# Refining a nanobody against an NTF2-family protein

The target is a nuclear transport factor 2 family protein from *Rhizobium leguminosarum*. The nanobody covers a patch where a short strand (target Val41 to Ser43) runs into a helix carrying Glu45, Thr46, Ala52 and Asp53. A second helix adds a greasy edge of Ala21, Leu22 and Leu25, and Gln87 sits on a nearby loop. The patch therefore offers exposed strand backbone, acidic side chains and small hydrophobic surfaces.

Every structure and outcome here was calculated, not measured, and would need laboratory confirmation. Residues are numbered sequentially along each chain.

Target sequence: MQSSAAAILERWSEAERRGSALDLLEVLADQFVGVGPVGFVLSRETWVARFADGWAYESLVLDDVTFRGAGDWRIGVGTVSQEGVFQGRRTEGRFRATFVLDIGHGKVVAIQFTPIAEPPKTVKT

Starting nanobody: QVQLQESGGGLVQAGGSLRLSCAVSGITFSGLAVYWYRQAPGKQRELVAIIGRRGNTIYADSAKGRFTISRDNTKNTVYLQMDNLKPEDTAVYYCNAPSGDSSYWGQGTQVTVSS

Computed backbone of the complex, before any changes:
């Protein structure tokens, strides 16, 4: 059985995969804030406008998502693997993602993506 | 000082047409997506249409086939052509231009459709 938190994330990820601005506006809270993997801070409307500006997913996969929190709030942490096209240019990425969820209202309140990187190699003199 | 200024609202008979304008100043217009929203009394604000910086369009179901959003980058203006208007289209219409983590809103223009 999926939890309420997992159901909210499934609705978000399906809206993203389909490029559905209308479905995103429904699942994102009015006060939504997103932080992309480069560090830009985006309002709900800026996040949604990516699809009007030509972003399209070929795939979006969430793995290893764990939830924590109580009451009406949950924090989800997992791995997002995505492939997409922006105006003819293919891109791909793999990110650690943090989700802030209001399960009382069924909304995603915040998302942050961080690129997954290996630690720098130690240099010996 | 970013400003969005709506115009073109008014009273119209059902079945009629109006063209709304949203003039944008104080920011680079060619880099903006622009939304039209509307809000009827006692209702939540709802999406009408979106136009992307390159002209792609997205419409709410209530607007499809009757409304057309467009932009003229030489005039820094976004338009909403509303045809076959119905009394349920009566609302204050707002344009919105998000930029980063912020949004800029116009003051709204009243559209009233009489039956």
């Amino acid at each position: 059985m999926q939890s309420s938190a997992a159901a909210i994330l499934e609705r978000w990820s399906e809206a993203e995969r389909r490029g559905s601005a209308l479905d995103l506006l429904e699942v994102l809270a009015d006060q939504f804030v997103g932080v992309g993997p480069v560090g830009f801070v985006l309002s709900r409307e800026t996040w949604v406008a990516r699809f009007a500006d030509g972003w399209a997913y070929e795939s979006l996969v969430l793995d290893d998502v764990t939830f924590r929190g109580a009451g009406d709030w949950r924090i989800g942490v997992g791995t997002v693997s995505q492939e997409g096209v922006f105006q003819g240019r293919r891109t791909e990425g793999r990110f650690r993602a943090t989700f802030v969820l209001d399960i009382g209202h069924g909304k995603v309140v915040a998302i942050q993506f961080t690129p997954i990187a290996e630690p720098p190699k130690t240099v010996k003199t | 000082q970013v400003q969005l200024q709506e115009s073109g609202g008014g009273l119209v008979q059902a079945g009629g047409s109006l063209r709304l304008s949203c003039a944008v100043s104080g920011i680079t217009f060619s880099g903006l997506a622009v939304y039209w929203y509307r809000q009827a009394p006692g209702k939540q604000r709802e999406l009408v249409a979106i136009i992307g910086r390159r002209g792609n369009t997205i419409y709410a179901d209530s607007a499809k086939g009757r409304f057309t959003i467009s932009r003229d980058n030489t005039k820094n203006t976004v338009y909403l052509q509303m045809d076959n208007l119905k009394p349920e289209d009566t609302a204050v219409y707002y344009c919105n231009a998000p930029s980063g983590d912020s949004s800029y809103w116009g003051q709204g223009t009243q559209v009233t459709v009489s039956s």

In the starting model, the binder's Tyr35 and Tyr37 engaged target Glu45, its Arg53 formed a salt bridge with Asp53, and its third loop (CDR3) ran along the strand. This design was the first reference. Each round tested mutations against the current reference, which changed only when a variant ranked higher.

## Round 1: glycine 100 to leucine

This CDR3 mutation came out far behind in the prediction, so the reference stayed. Glycine 100 had used its backbone to hydrogen-bond with target Ser43 and Thr46. With leucine, the model found no reliable placement for the binder. The added bulk was probably unwelcome so close to the target's strand.

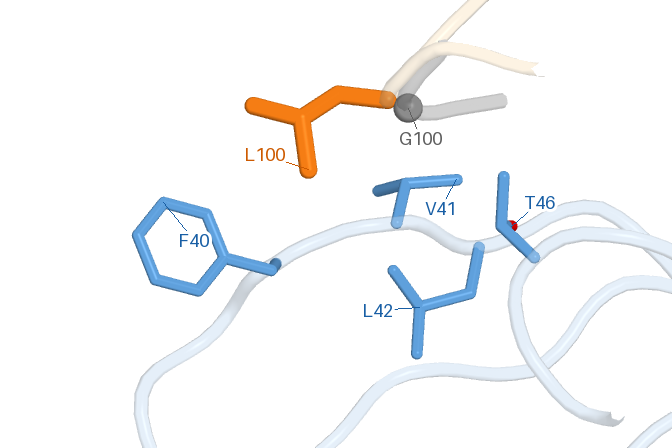
Glycine 100 to leucine, with the old residue in gray, the new one in orange and target Phe40, Val41, Leu42 and Thr46 in blue. The close-ups each come from a single predicted structure, whose polar contacts are dashed; some don't hold up in repeat predictions, and the text doesn't count them.

## Round 2: tyrosine 59 to valine

The variant ranked far lower, and the reference was kept. Tyrosine 59, in CDR2, had only a marginal contact with target Leu22, and the valine version gave no dependable binding arrangement. So small a contact does not explain so large a drop.

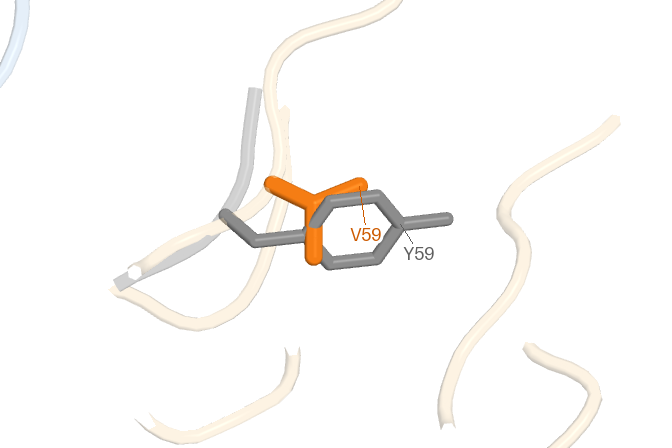
Tyrosine 59 to valine; no target residue is close enough to be drawn.

## Round 3: arginine 54 to histidine, proline 98 to tyrosine, serine 103 to glycine

Together these mutations were predicted to impair binding severely, and the reference did not change. Arginine 54 had rested against target Gln87, proline 98 against Glu45 and Thr46, and serine 103 had lain at the edge of Glu45. None of these contacts could be confidently modelled afterwards. Tyrosine's size at 98 may have contributed, but the test does not separate the three.

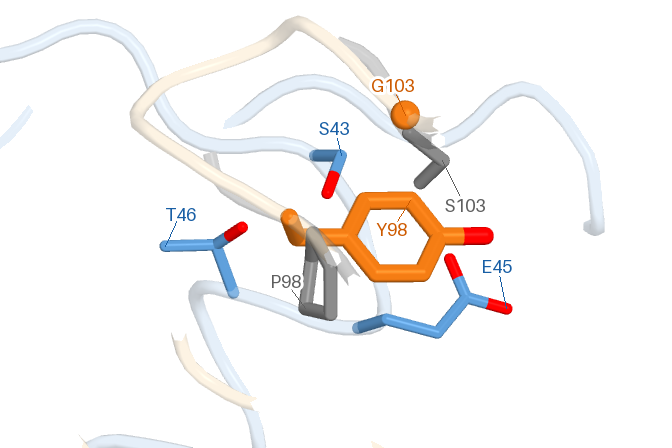
Proline 98 to tyrosine and serine 103 to glycine, near target Ser43, Glu45 and Thr46.

## Round 4: asparagine 56 to lysine

This CDR2 mutation ranked higher and became the new reference. The asparagine side chain had hydrogen-bonded to the backbone of target Ala52. The lysine side chain bonded instead to the backbone of Phe51 while lying against Ala52. Its greater length probably let it do both.

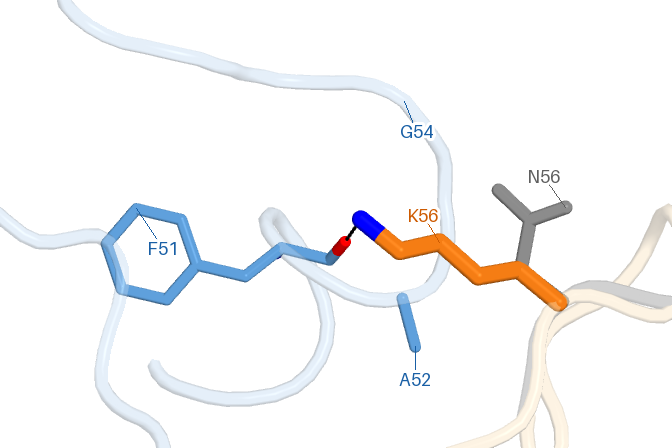
Asparagine 56 to lysine, near target Phe51, Ala52 and Gly54.

## Round 5: glycine 100 to leucine

Retested on the new reference, leucine came out behind in the prediction, and was not carried forward. This time the backbone hydrogen bonds to target Ser43 and Thr46 survived. The listed contacts therefore do not account for the loss; the leucine side chain simply added bulk without a new packing partner.

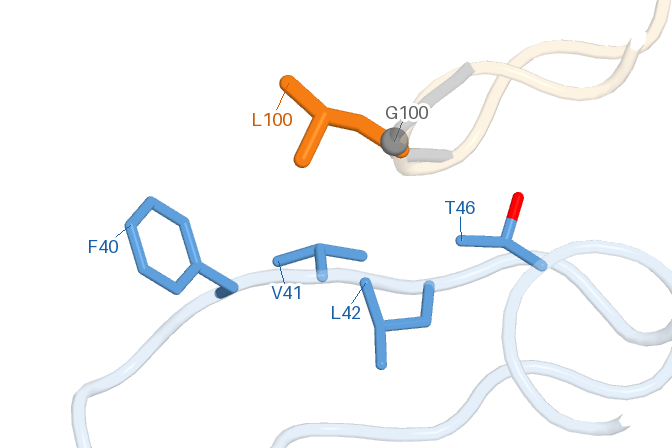
Glycine 100 to leucine on the updated reference, near target Phe40, Val41, Leu42 and Thr46.

## Round 6: tyrosine 35 to asparagine, proline 98 to alanine, aspartate 101 to glutamate

The trio was predicted to improve binding and became the reference. The gain came despite a loss at position 35 in CDR1: tyrosine had hydrogen-bonded to the backbone of target Glu45 and Ala49 and packed on Glu45, whereas asparagine only grazed Glu45. The binder's Tyr37 also lost its hydrogen bond to Glu45.

In CDR3, alanine 98 still touched Glu45 and Thr46, and glutamate 101 kept aspartate's backbone pairing and packing with Val41. Nearby, the binder's Asn96 now packed on Glu45 and the backbone of its Ser99 bonded to Thr46, while Ala60 in CDR2 reached Leu22. The smaller residue at 98 may have let CDR3 settle closer, but the three mutations were not separated.

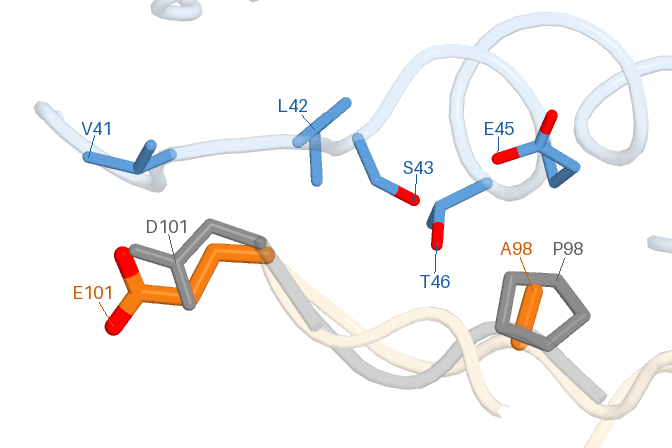
Proline 98 to alanine and aspartate 101 to glutamate, near target Val41, Leu42, Ser43, Glu45 and Thr46.

## Round 7: glycine 100 to leucine

On this newer reference, leucine ranked far lower, so glycine stayed. The leucine packed on target Phe40, but both of glycine's backbone contacts, to Ser43 and Thr46, disappeared. The binder's Arg53 also lost its packing on Asp53, and its Ser102 a backbone hydrogen bond to Ser43. One greasy contact probably could not repay those losses.

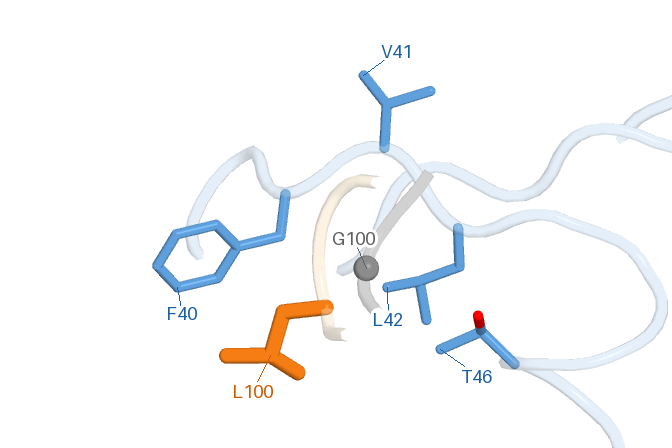
Glycine 100 to leucine on the later reference, near target Phe40, Val41, Leu42 and Thr46.

## Round 8: asparagine 96 to arginine, alanine 98 to leucine, glycine 100 to aspartate

This combination came out far behind in the prediction, leaving the reference in place. Asparagine 96 and alanine 98 had packed on target Glu45, and glycine 100 had paired with Ser43. No trustworthy interface emerged with the replacements. All three are larger, so crowding is a plausible cause, though no single mutation can be blamed.

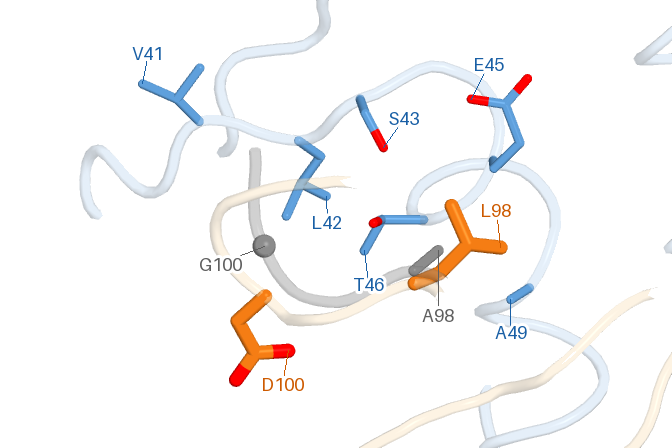
Glycine 100 to aspartate and alanine 98 to leucine, laid onto the reference pose near target Val41, Leu42, Ser43, Glu45, Thr46 and Ala49.

## Round 9: asparagine 35 to tyrosine

Returning tyrosine to this position ranked higher, and the variant became the reference. Its side chain again hydrogen-bonded to the backbone of target Glu45 and Ala49, and packed on Glu45 and Val48. The binder's Tyr37 regained its bond to Glu45, while Ala98 lost contact with Thr46 and Trp105 with Glu45. A large side chain that is both aromatic and polar probably suits this spot better than short asparagine.

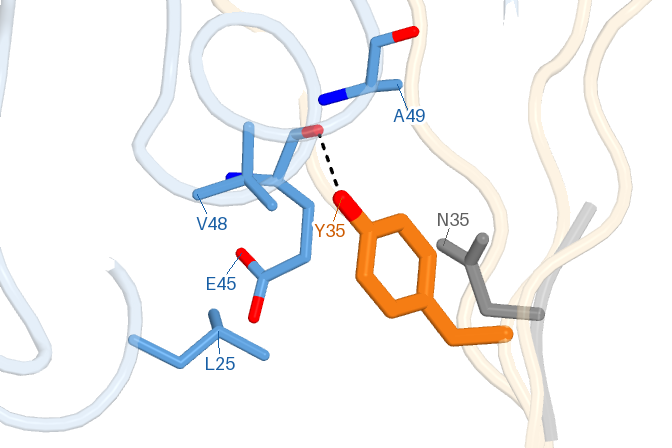
Asparagine 35 to tyrosine, near target Leu25, Glu45, Val48 and Ala49.

## Round 10: glutamate 101 to phenylalanine

Phenylalanine was predicted to impair binding, and glutamate was retained. The backbone pairing with target Val41 remained, and the aromatic ring added packing on Val33. Against that, the binder's Arg53 no longer packed on Asp53, and its Ser102 lost the backbone bond to Ser43. More hydrophobic contact here probably did not offset what was lost nearby.

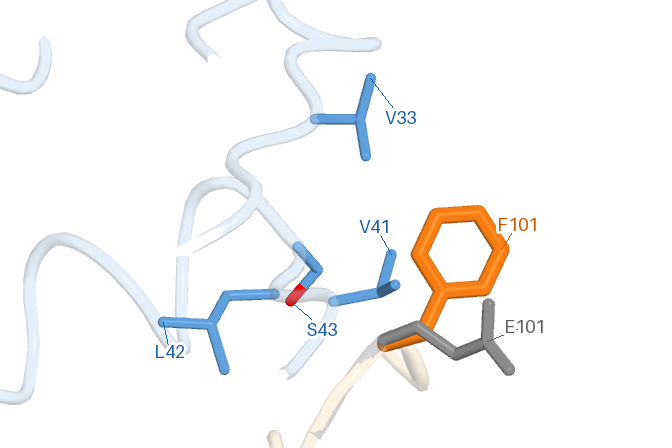
Glutamate 101 to phenylalanine, near target Val33, Val41, Leu42 and Ser43.

## Round 11: serine 102 to asparagine

This variant ranked level with the reference, which was left unchanged. Both residues used their backbone to hydrogen-bond with target Ser43. Since the side chain made no listed contact, changing it probably mattered little.

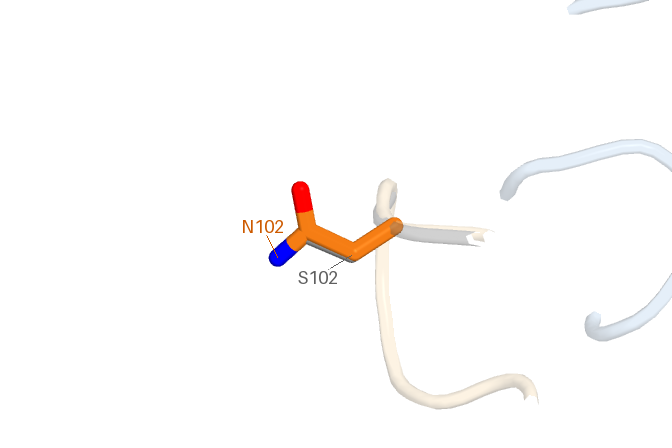
Serine 102 to asparagine; no target residue is close enough to be drawn.

## Round 12: isoleucine 50 to leucine, isoleucine 58 to leucine, serine 99 to aspartate

The three together ranked far lower and were set aside. Leucine 50 gained packing on target Ala49 and Ala52, but leucine 58 lost Ala21 while keeping Phe51 and Ala52. Aspartate 99 preserved the backbone bond to Thr46. The binder's Tyr37 gave up its bond to Glu45 and packed on Leu25 instead. These modest shifts do not fully explain the size of the drop, nor show which mutation caused it.

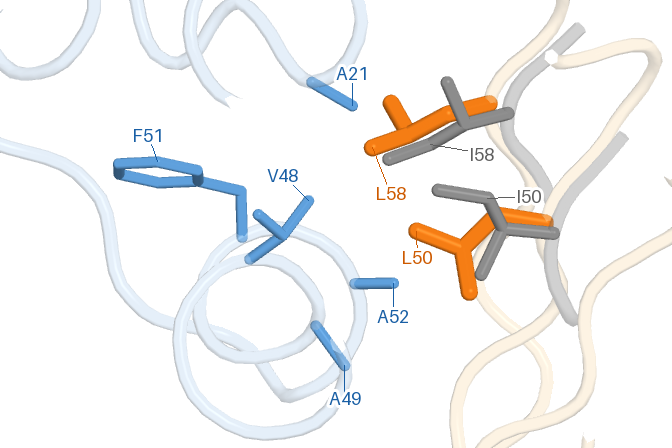
Isoleucine 58 to leucine and isoleucine 50 to leucine, near target Ala21, Val48, Ala49, Phe51 and Ala52.

## Round 13: alanine 98 to tyrosine

Tested alone, this mutation came out far behind in the prediction, so alanine stayed. The small alanine had packed on target Glu45; with tyrosine, the model could not settle on a convincing complex. The likeliest reason is size.

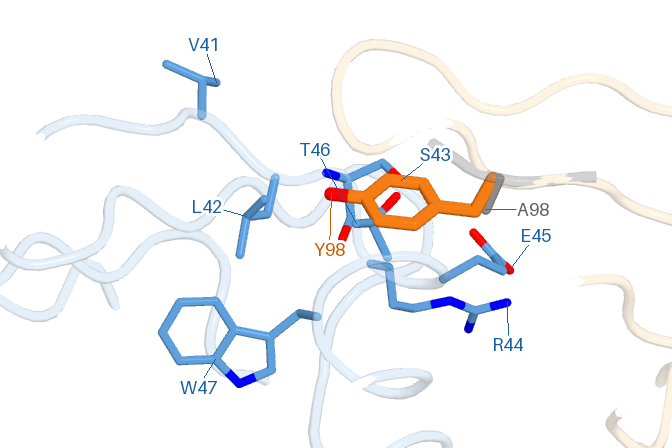
Alanine 98 to tyrosine, laid onto the reference pose near target Val41, Leu42, Ser43, Arg44, Glu45, Thr46 and Trp47.

## Round 14: tyrosine 35 to lysine

Lysine was predicted to impair binding strongly, and the reference kept its tyrosine. Lysine did form a salt bridge with target Glu45 and hydrogen-bonded to its backbone, but contacts with Val48 and Ala49 vanished. The new charge pair probably could not replace the broad contact of an aromatic ring.

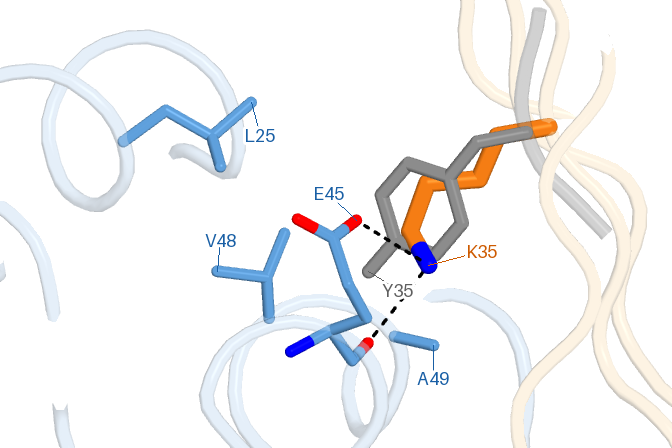
Tyrosine 35 to lysine, near target Leu25, Glu45, Val48 and Ala49.

## Round 15: arginine 54 to glutamine, glycine 100 to leucine, serine 102 to asparagine

This set ranked far lower, and none of it was adopted. Glutamine 54 gained a hydrogen bond to target Gln87, but leucine 100 exchanged its backbone bonds for packing on Phe40. Asparagine 102 kept only marginal contact with Ser43 and Thr46, and the binder's Glu101 came away from Val41. Leucine 100 is the likeliest culprit, given its earlier results alone, although the combination leaves room for doubt.

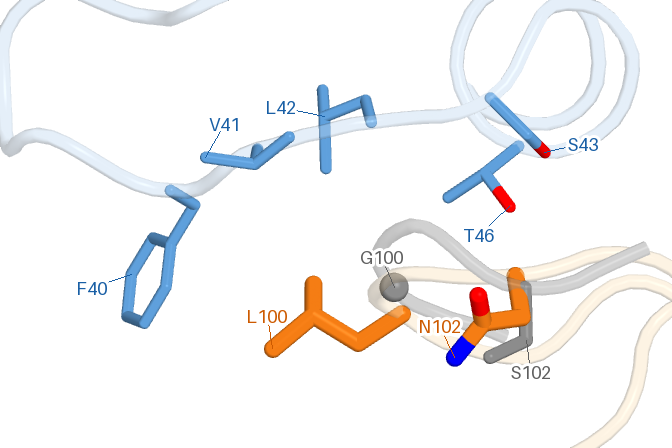
Glycine 100 to leucine and serine 102 to asparagine, near target Phe40, Val41, Leu42, Ser43 and Thr46.

## Round 16: serine 103 to threonine

The prediction showed no meaningful difference, and serine was kept. Serine 103 had hydrogen-bonded to target Glu45, while threonine packed on it instead. Similar size and polarity may explain the tie, even though the binder's Arg53 and Ser102 each lost a contact.

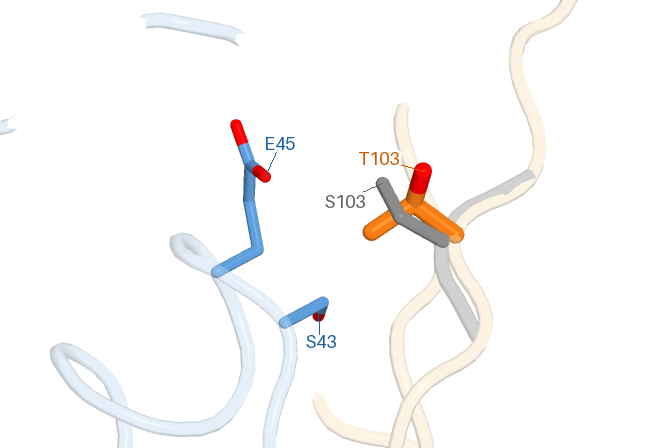
Serine 103 to threonine, near target Ser43 and Glu45.

## The best design

The best design was the reference set in round 9. It differs from the start by lysine 56, alanine 98 and glutamate 101, and ranked far higher than the starting nanobody in the prediction.

Final nanobody: QVQLQESGGGLVQAGGSLRLSCAVSGITFSGLAVYWYRQAPGKQRELVAIIGRRGKTIYADSAKGRFTISRDNTKNTVYLQMDNLKPEDTAVYYCNAASGESSYWGQGTQVTVSS

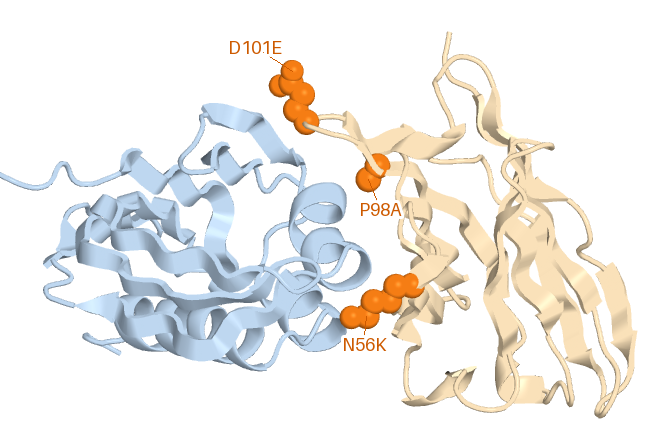
The whole final complex, with the target in pale blue, the binder in pale orange and the side chains that differ from the start as orange spheres.

## What this target wants from a binder

The predictions favor a binder centered on target Glu45. Position 35 should be tyrosine: asparagine and lysine both made poorer use of this site. Tyrosine 37 also reaches Glu45, and arginine 53 pairs with acidic Asp53, though neither was varied.

Position 56 favors a long, polar side chain such as lysine, which can reach the backbone of Phe51. Along the strand, position 100 favors glycine; leucine lost every time, alone or in company, and aspartate failed only as part of a set. Position 98 favors a small residue. Tyrosine failed there alone, while the evidence for alanine over proline, and against leucine, comes from combinations.

At 101, glutamate beat phenylalanine directly, but its edge over aspartate was never isolated. Positions 102 and 103 seem tolerant of small polar changes. Tyrosine 59 is best left alone, though its contacts do not show why. The mutations at 50, 58 and 99 failed together, so caution is sensible there without blaming any one. Above all, the predictions advise against adding bulk to CDR3 where its backbone meets the strand.